# Designing a nanobody against a cyanobacterial YARHG domain

The target is a YARHG domain-containing protein from Cyanophyceae.

Target sequence: MGYGWLSQRRITEAELDGRNALSLDLLRNAVFARHGRRFVNSTLQDYFNSQPWYTPRYNPEQFPARLLTPIERHNVDTILRYQERTGQRYF

Starting nanobody, numbered sequentially along the chain: QVQLVESGGGLVQAGGSLRLSCAASGFTVSDYSSYWYRQAPGKEREWVAAILTSDGSTRYADSVKGRFTISRDNAKNTVYLQMNSLKPEDTAVYYCNVFRRIGPYIEINYWGQGTQVTVSA

Computed backbone of the complex, before any changes:
Amino acid sequence: MGYGWLSQRRITEAELDGRNALSLDLLRNAVFARHGRRFVNSTLQDYFNSQPWYTPRYNPEQFPARLLTPIERHNVDTILRYQERTGQRYF
Amino acid sequence: QVQLVESGGGLVQAGGSLRLSCAASGFTVSDYSSYWYRQAPGKEREWVAAILTSDGSTRYADSVKGRFTISRDNAKNTVYLQMNSLKPEDTAVYYCNVFRRIGPYIEINYWGQGTQVTVSA
């Protein structure tokens, strides 16, 4: 399981250095995927469908906000802030 | 209904200038962070510039700092990229993009169709 650490500890923006736009998008979206969120973007959905740990449960518009822990919210926000400053979005 | 349309591209000699426009319809562009990206043939799309929703601050890729300026005219619902001191390396299709996160889980992301910029030596 390559994404479990996003639920275990708060990351820093420095840890994101060296990642490309695709990797950053996958990290951010993996937090939602670990809780069973489906994705509108078909490439993103195909990626997570290929992951043995992924169990889709919720359409994006029905995803319960309360499922994310404070650590996970921090990590999603940290990745997004990094992406906004660097322009590194793939999707 | 929702649309971003880039314009202002063309052929220009090295050292010249162009101003790209990105006209938004179907939504208010100032509600979104706005971006310019470019893609040269056979290369990955790369980020060029951003103007952020939160404070209107601007950011630039190192390759264009000091030469390019992103701006926004809210009355015209339009984002601009002023490109000065153009180089052959700037040759690419330039894309306008807007992005907004509504709460922690909904992301809205629109892309334009692109405008060609060709810089001759």

All structures here are modeled, so every effect on binding is a prediction rather than a measurement.

## Round 1: N109M

The swap N109M, in the binder's CDR3, ranks worse than the starting design. It trades a short polar amide for a longer hydrophobic side chain. Neither version settles into a reliable position on the target, so there are no contacts to explain the difference. The starting design stays in place.

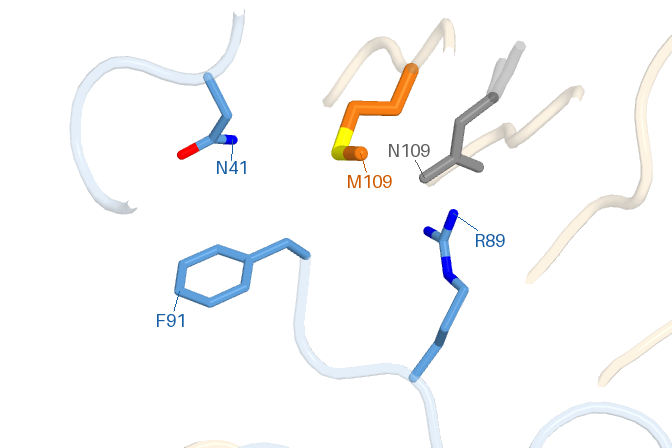
N109M near target N41, R89 and F91, with the old side chain in gray, the new one in orange and target residues in blue. Here and below, any dashes link polar atoms that lie close in one sampled model; the text goes by what most predictions agree on, which may be fewer bonds.

## Round 2: L52I, S54R and R101Y

With L52I and S54R in CDR2 and R101Y in CDR3, the design ranks better. It now has a well-defined binding pose. Binder I52 rests against target E84, while binder R54 forms a salt bridge with that glutamate and lies along target R81. Binder Y101 sets its ring against target F32, V76 and L80, a hydrophobic patch that plausibly suits an aromatic side chain more than a charged one.

Because the swaps arrive together, this round cannot divide the credit. All three carry forward in the best design so far.

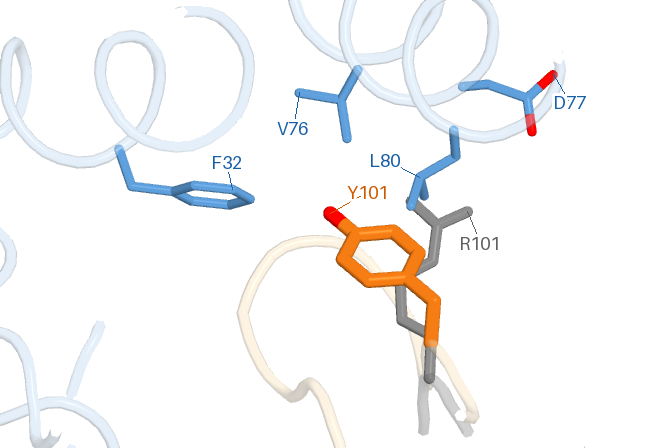
R101Y with target F32, V76, D77 and L80.

## Round 3: N109G

N109G ranks far worse than the best design so far. In the posed complex, binder N109 hydrogen bonds to target R89 and to the backbone of target F91. Glycine has no side chain to make these bonds and also loosens the binder's backbone. The model no longer places the nanobody reliably, which suggests that this asparagine is an anchor. N109 stays.

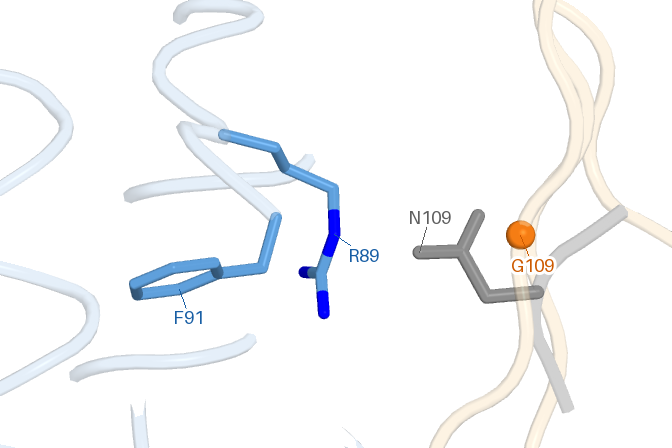
N109G with target R89 and F91.

## Round 4: I52L

Returning CDR2 position 52 to leucine, I52L, ranks worse. Isoleucine sits snugly against target E84, whereas leucine only grazes it. Binder R54 also loses its salt bridge to E84, and in CDR3, Y101 leaves target F32 and Y105 leaves target F63.

The two side chains are isomers, so shape is the likely cause: isoleucine branches closer to the backbone and seems to fit this spot more closely. This reversal isolates one swap from round 2 and supports keeping I52.

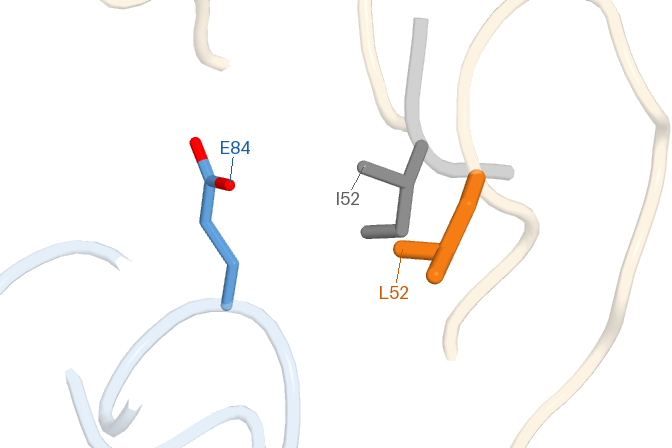
I52L with target E84.

## Round 5: Y35N, R54H and R59L

The combination of Y35N in CDR1 with R54H and R59L in CDR2 ranks far worse. Beforehand, binder Y35 brushes target E84 and R89, binder R54 pairs with target E84 and leans on R81, and binder R59 lies against target R85. Afterward, the pose is too uncertain to assign contacts.

Histidine is shorter than arginine and mostly neutral, so it is a poor substitute in a salt bridge. Either of the other swaps could also be responsible, and none is kept.

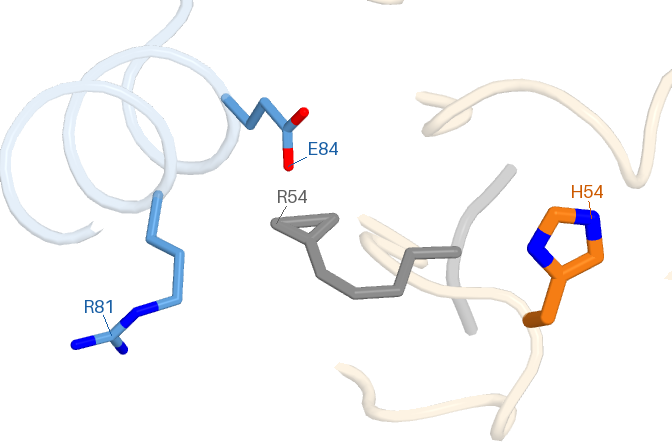
R54H with target R81 and E84.

## Round 6: P104A, E107D and N109D

Changing CDR3 with P104A, E107D and N109D gives a design that ranks far worse. Binder P104 had nestled against target F32, A65 and L68, E107 had formed a salt bridge with target R28, and N109 had bonded to target R89 and F91. No dependable pose remains.

These swaps look mild, but each alters something specific. Alanine removes the proline ring, aspartate at 107 shortens the reach of the charge, and aspartate at 109 replaces a hydrogen bond donor with an acid. Their effects cannot be separated, and all are dropped.

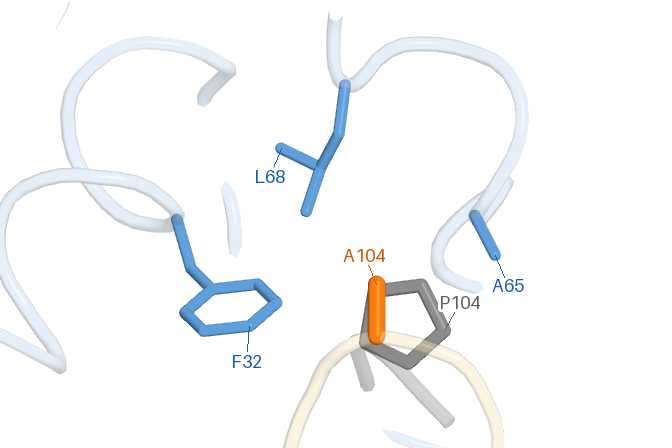
P104A with target F32, A65 and L68.

## Round 7: P104D

On its own, P104D also ranks far worse. The binder's proline lies against the nonpolar side chains of target F32, A65 and L68, and with aspartate in its place the pose becomes uncertain. A likely reason is the cost of drawing a negative charge out of water and into such surroundings. The best design so far is unchanged.

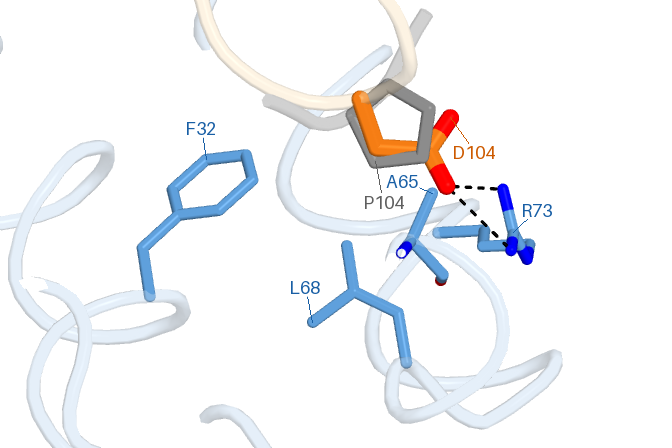
P104D with target F32, A65, L68 and R73.

## Round 8: P104N

P104N ranks far better and joins the best design so far. The binder's asparagine touches less of the target than proline did, keeping only A65, but its neighbors rearrange. Binder Y101 now lies against target R28 and hydrogen bonds to it, while binder Y105 moves from target F63 and A65 to F32.

The benefit therefore seems to come from the way the whole loop sits. Releasing proline's backbone constraint may let the tyrosines find more favorable positions. That freedom alone cannot be enough, since aspartate offers it too. The two residues are nearly the same shape, which points to asparagine's neutral amide as the important difference.

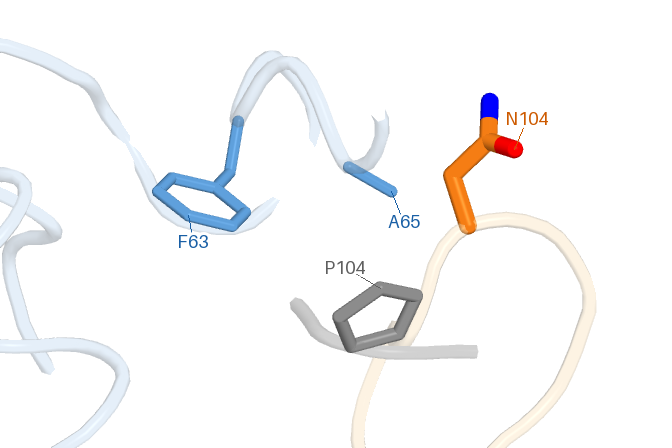
P104N with target F63 and A65, the old binder laid onto the new pose.

## Round 9: T53R

With T53R in CDR2, the design ranks about the same. Neither threonine nor arginine makes lasting contact with the target, which may be why so large a change is tolerated. Elsewhere, the binder's framework residue W111 loses contact with target F91, at no evident cost. The swap is not carried forward.

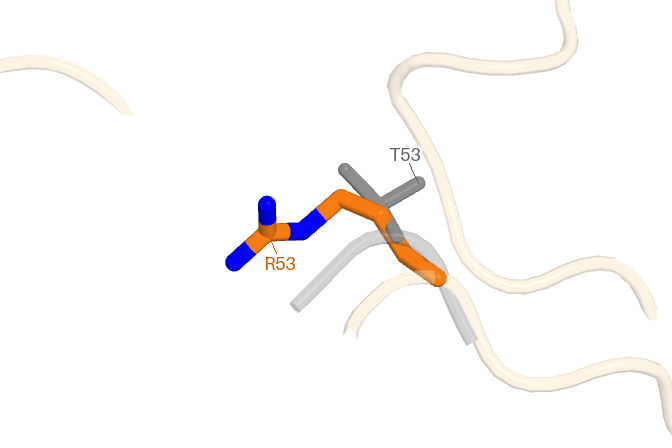
T53R, with no target residue close enough to be drawn.

## Round 10: S33L, Y101H and N109S

Together, S33L in CDR1 and Y101H and N109S in CDR3 rank far worse. Binder S33 has only a glancing contact with target E84, but the other two positions are heavily engaged. Y101 hydrogen bonds to target R28 and rests against R28, F32, V76 and L80, while N109 holds target R89 and F91.

Histidine offers a smaller, more polar ring, and serine has less reach than asparagine. Either could explain why the model loses its pose, as could the added bulk at position 33. All three swaps are discarded.

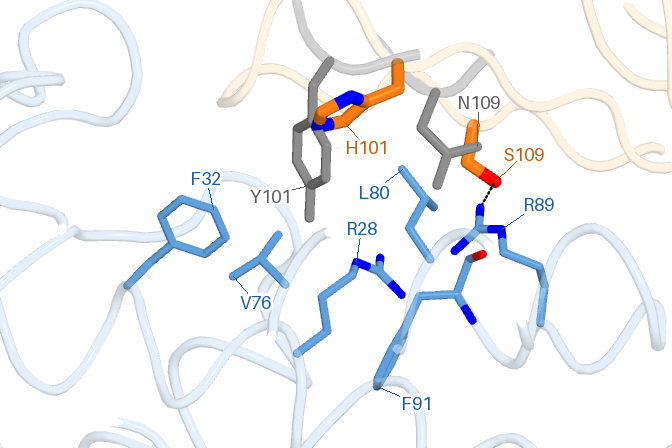
Y101H and N109S with target R28, F32, V76, L80, R89 and F91.

## Round 11: T58S

T58S, which removes a methyl group from CDR2, ranks better. Position 58 has no persistent target contact before or after, so the effect appears indirect. Binder R54 gains a salt bridge with target D77, although its positive charge also comes close to that of target R81. Binder Y105 gives up contact with target V76.

A small shift in CDR2 may let R54 reach both D77 and E84, outweighing the repulsion. S58 becomes part of the best design so far.

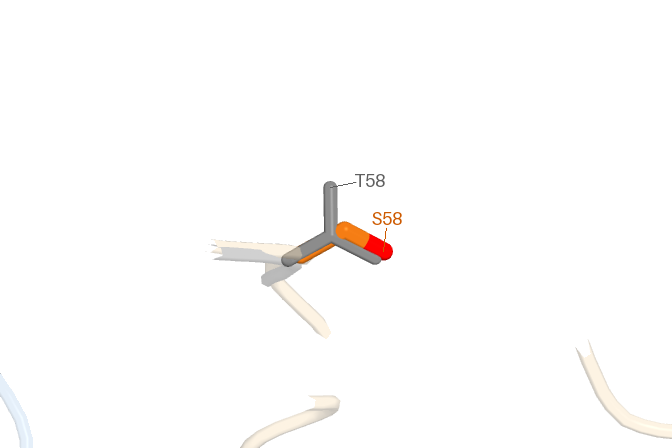
T58S, with no target residue close enough to be drawn.

## Round 12: I52T, R54V and R59M

The CDR2 swaps I52T, R54V and R59M rank far worse as a group. Binder T52 and V54 only skim target E84, and the salt bridges from position 54 to target D77 and E84 disappear. There are gains too: binder M59 fits more closely against target E84 and R85 than arginine did, and binder Y105 picks up target V76 and a hydrogen bond to D77.

These gains, even with the repulsion from target R81 removed, apparently do not repay the lost charge pairing and close fit. No single swap can be blamed, and the best design so far stands.

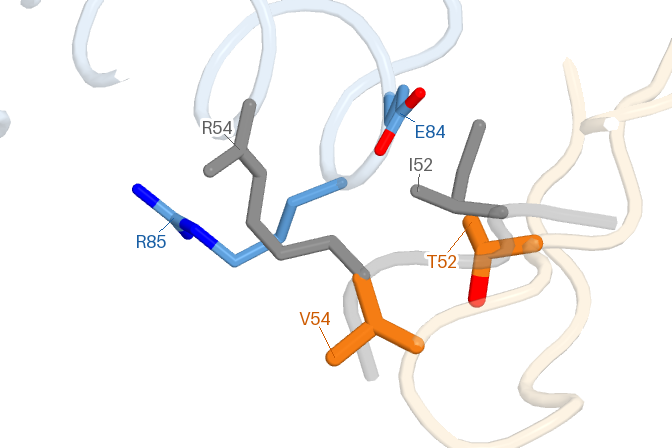
R54V and I52T with target E84 and R85, the old binder laid onto the new pose.

## Round 13: Y105H

Y105H in CDR3 ranks far worse. The binder's tyrosine spans target F32, L68 and R73. Histidine keeps F32 but turns toward target F63 and A65, and binder N104 shifts from target A65 to R73.

The smaller, more polar ring seems unable to hold the loop in its earlier arrangement. Its contacts resemble those that Y105 gave up in round 8, another hint that the placement of this ring matters. Y105 is retained.

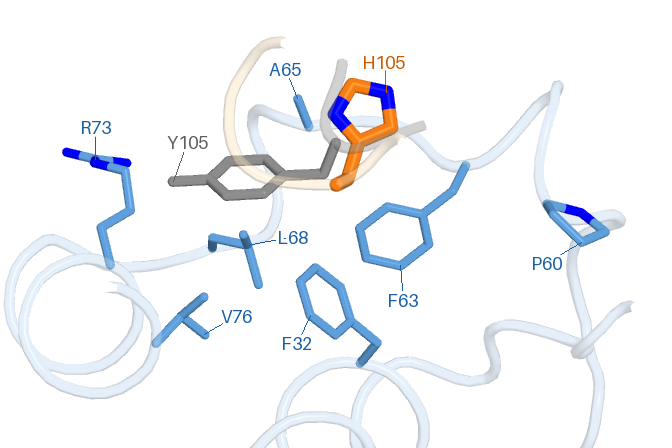
Y105H with target F32, F63, A65, L68 and R73.

## Round 14: T53V

The CDR2 swap T53V ranks better and is carried forward. Valine has nearly the shape of threonine, with a methyl group in place of the hydroxyl. Neither residue stays in touch with the target, and no contacts change elsewhere, so the interface does not explain the gain. An effect within CDR2, between binder I52 and R54, is possible but unproven.

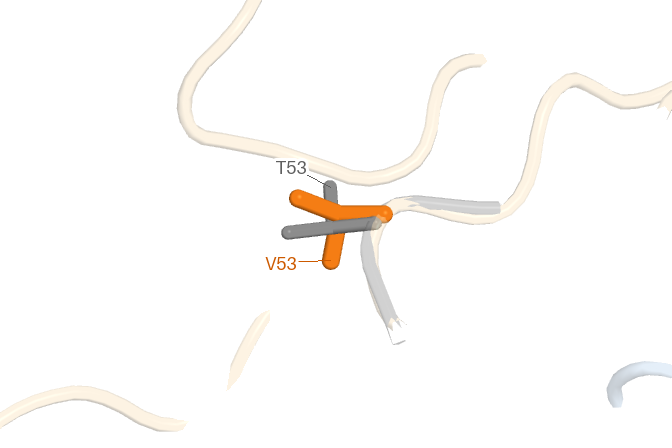
T53V, with no target residue close enough to be drawn.

## Round 15: I52K

Placing lysine at position 52, I52K, ranks far worse. A positive charge beside target E84 might seem attractive, but the lysine makes only faint contact and forms no salt bridge. Binder R54 draws away from target R81 and loses its bridge to D77, and the binder's framework Y37 loses its hydrogen bond to the backbone of target G87. Binder Y105 gains target V76 and D77, as in round 12, again without rescuing the design.

Leucine, threonine and lysine all fit loosely here, suggesting that isoleucine's particular shape helps seat CDR2. I52 stays.

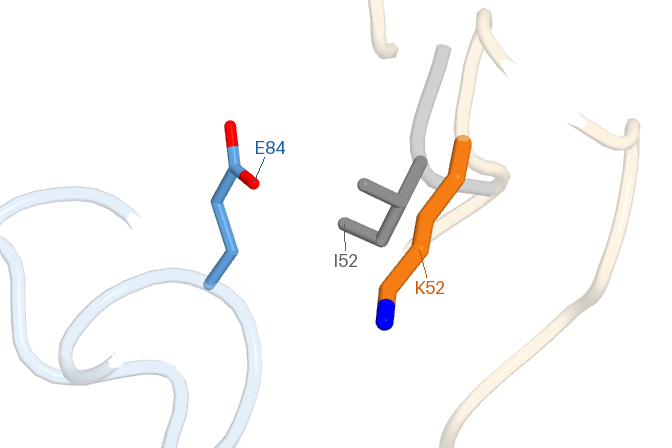
I52K with target E84.

## Round 16: N104P

Restoring proline with N104P ranks far worse. The proline itself makes more contact than asparagine, touching target F32, F63, A65 and L68 and forming a backbone hydrogen bond to target R37. However, binder Y101 loses both its hydrogen bond and its close contact with target R28, and binder Y105 leaves target F32.

This undoes the gains of round 8 and strengthens the inference that position 104 matters through the placement of the nearby tyrosines. A residue can add contacts of its own while lowering predicted binding overall. N104 is kept.

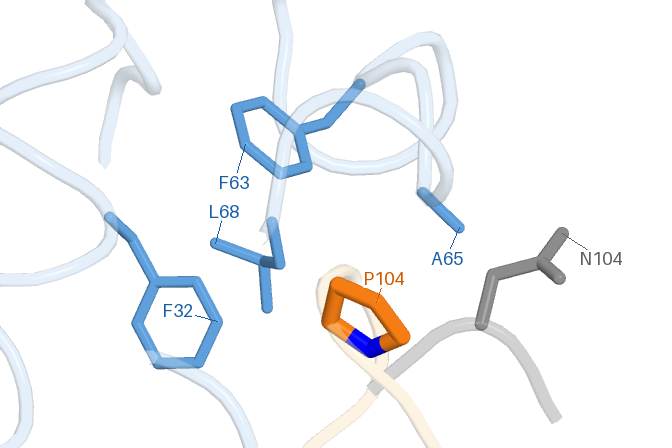
N104P with target F32, F63, A65 and L68, the old binder laid onto the new pose.

## The final design

The best design overall comes from round 14 and carries L52I, T53V, S54R, T58S, R101Y and P104N. It ranks far better than the start, and its interface is predicted with confidence.

Final sequence: QVQLVESGGGLVQAGGSLRLSCAASGFTVSDYSSYWYRQAPGKEREWVAAIIVRDGSSRYADSVKGRFTISRDNAKNTVYLQMNSLKPEDTAVYYCNVFRYIGNYIEINYWGQGTQVTVSA

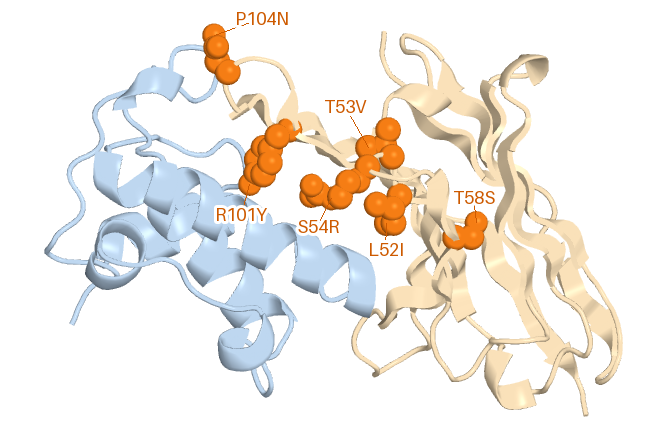
The whole final complex, with the target in pale blue, the binder in pale orange and the side chains that differ from the start as orange spheres.

## What this target wants from a binder

In CDR3, the predictions favor large aromatic side chains against the target's hydrophobic surface. Binder Y101 covers target F32 and L80 and hydrogen bonds to R28, while binder Y105 covers target F32, L68 and R73. Neutral asparagine at 104 appears to let both rings settle, and binder E107 adds a salt bridge to target R28.

In CDR2, they favor isoleucine at 52 against target E84, and a long, positive arginine at 54 that reaches target D77 and E84. Binder R59 rests on target R85. Valine at 53 and serine at 58 are preferred without contacting the target directly.

At the target's C-terminal end, the models favor asparagine at binder position 109, bonding to target R89 and the F91 backbone. Contacts from positions never varied support this region. Binder N97 and F99 meet target R89, with F99 also touching L80. From the framework, Y37 and R45 bond to the backbones of target G87 and Y90, W47 lies on target T86 and G87, and W111 lies on target F91.

The predictions argue against proline or aspartate at binder position 104, histidine at 105, glycine or methionine at 109, and leucine or lysine at 52. Replacing R54 or Y101 also looks risky, although both are replaced only alongside other swaps.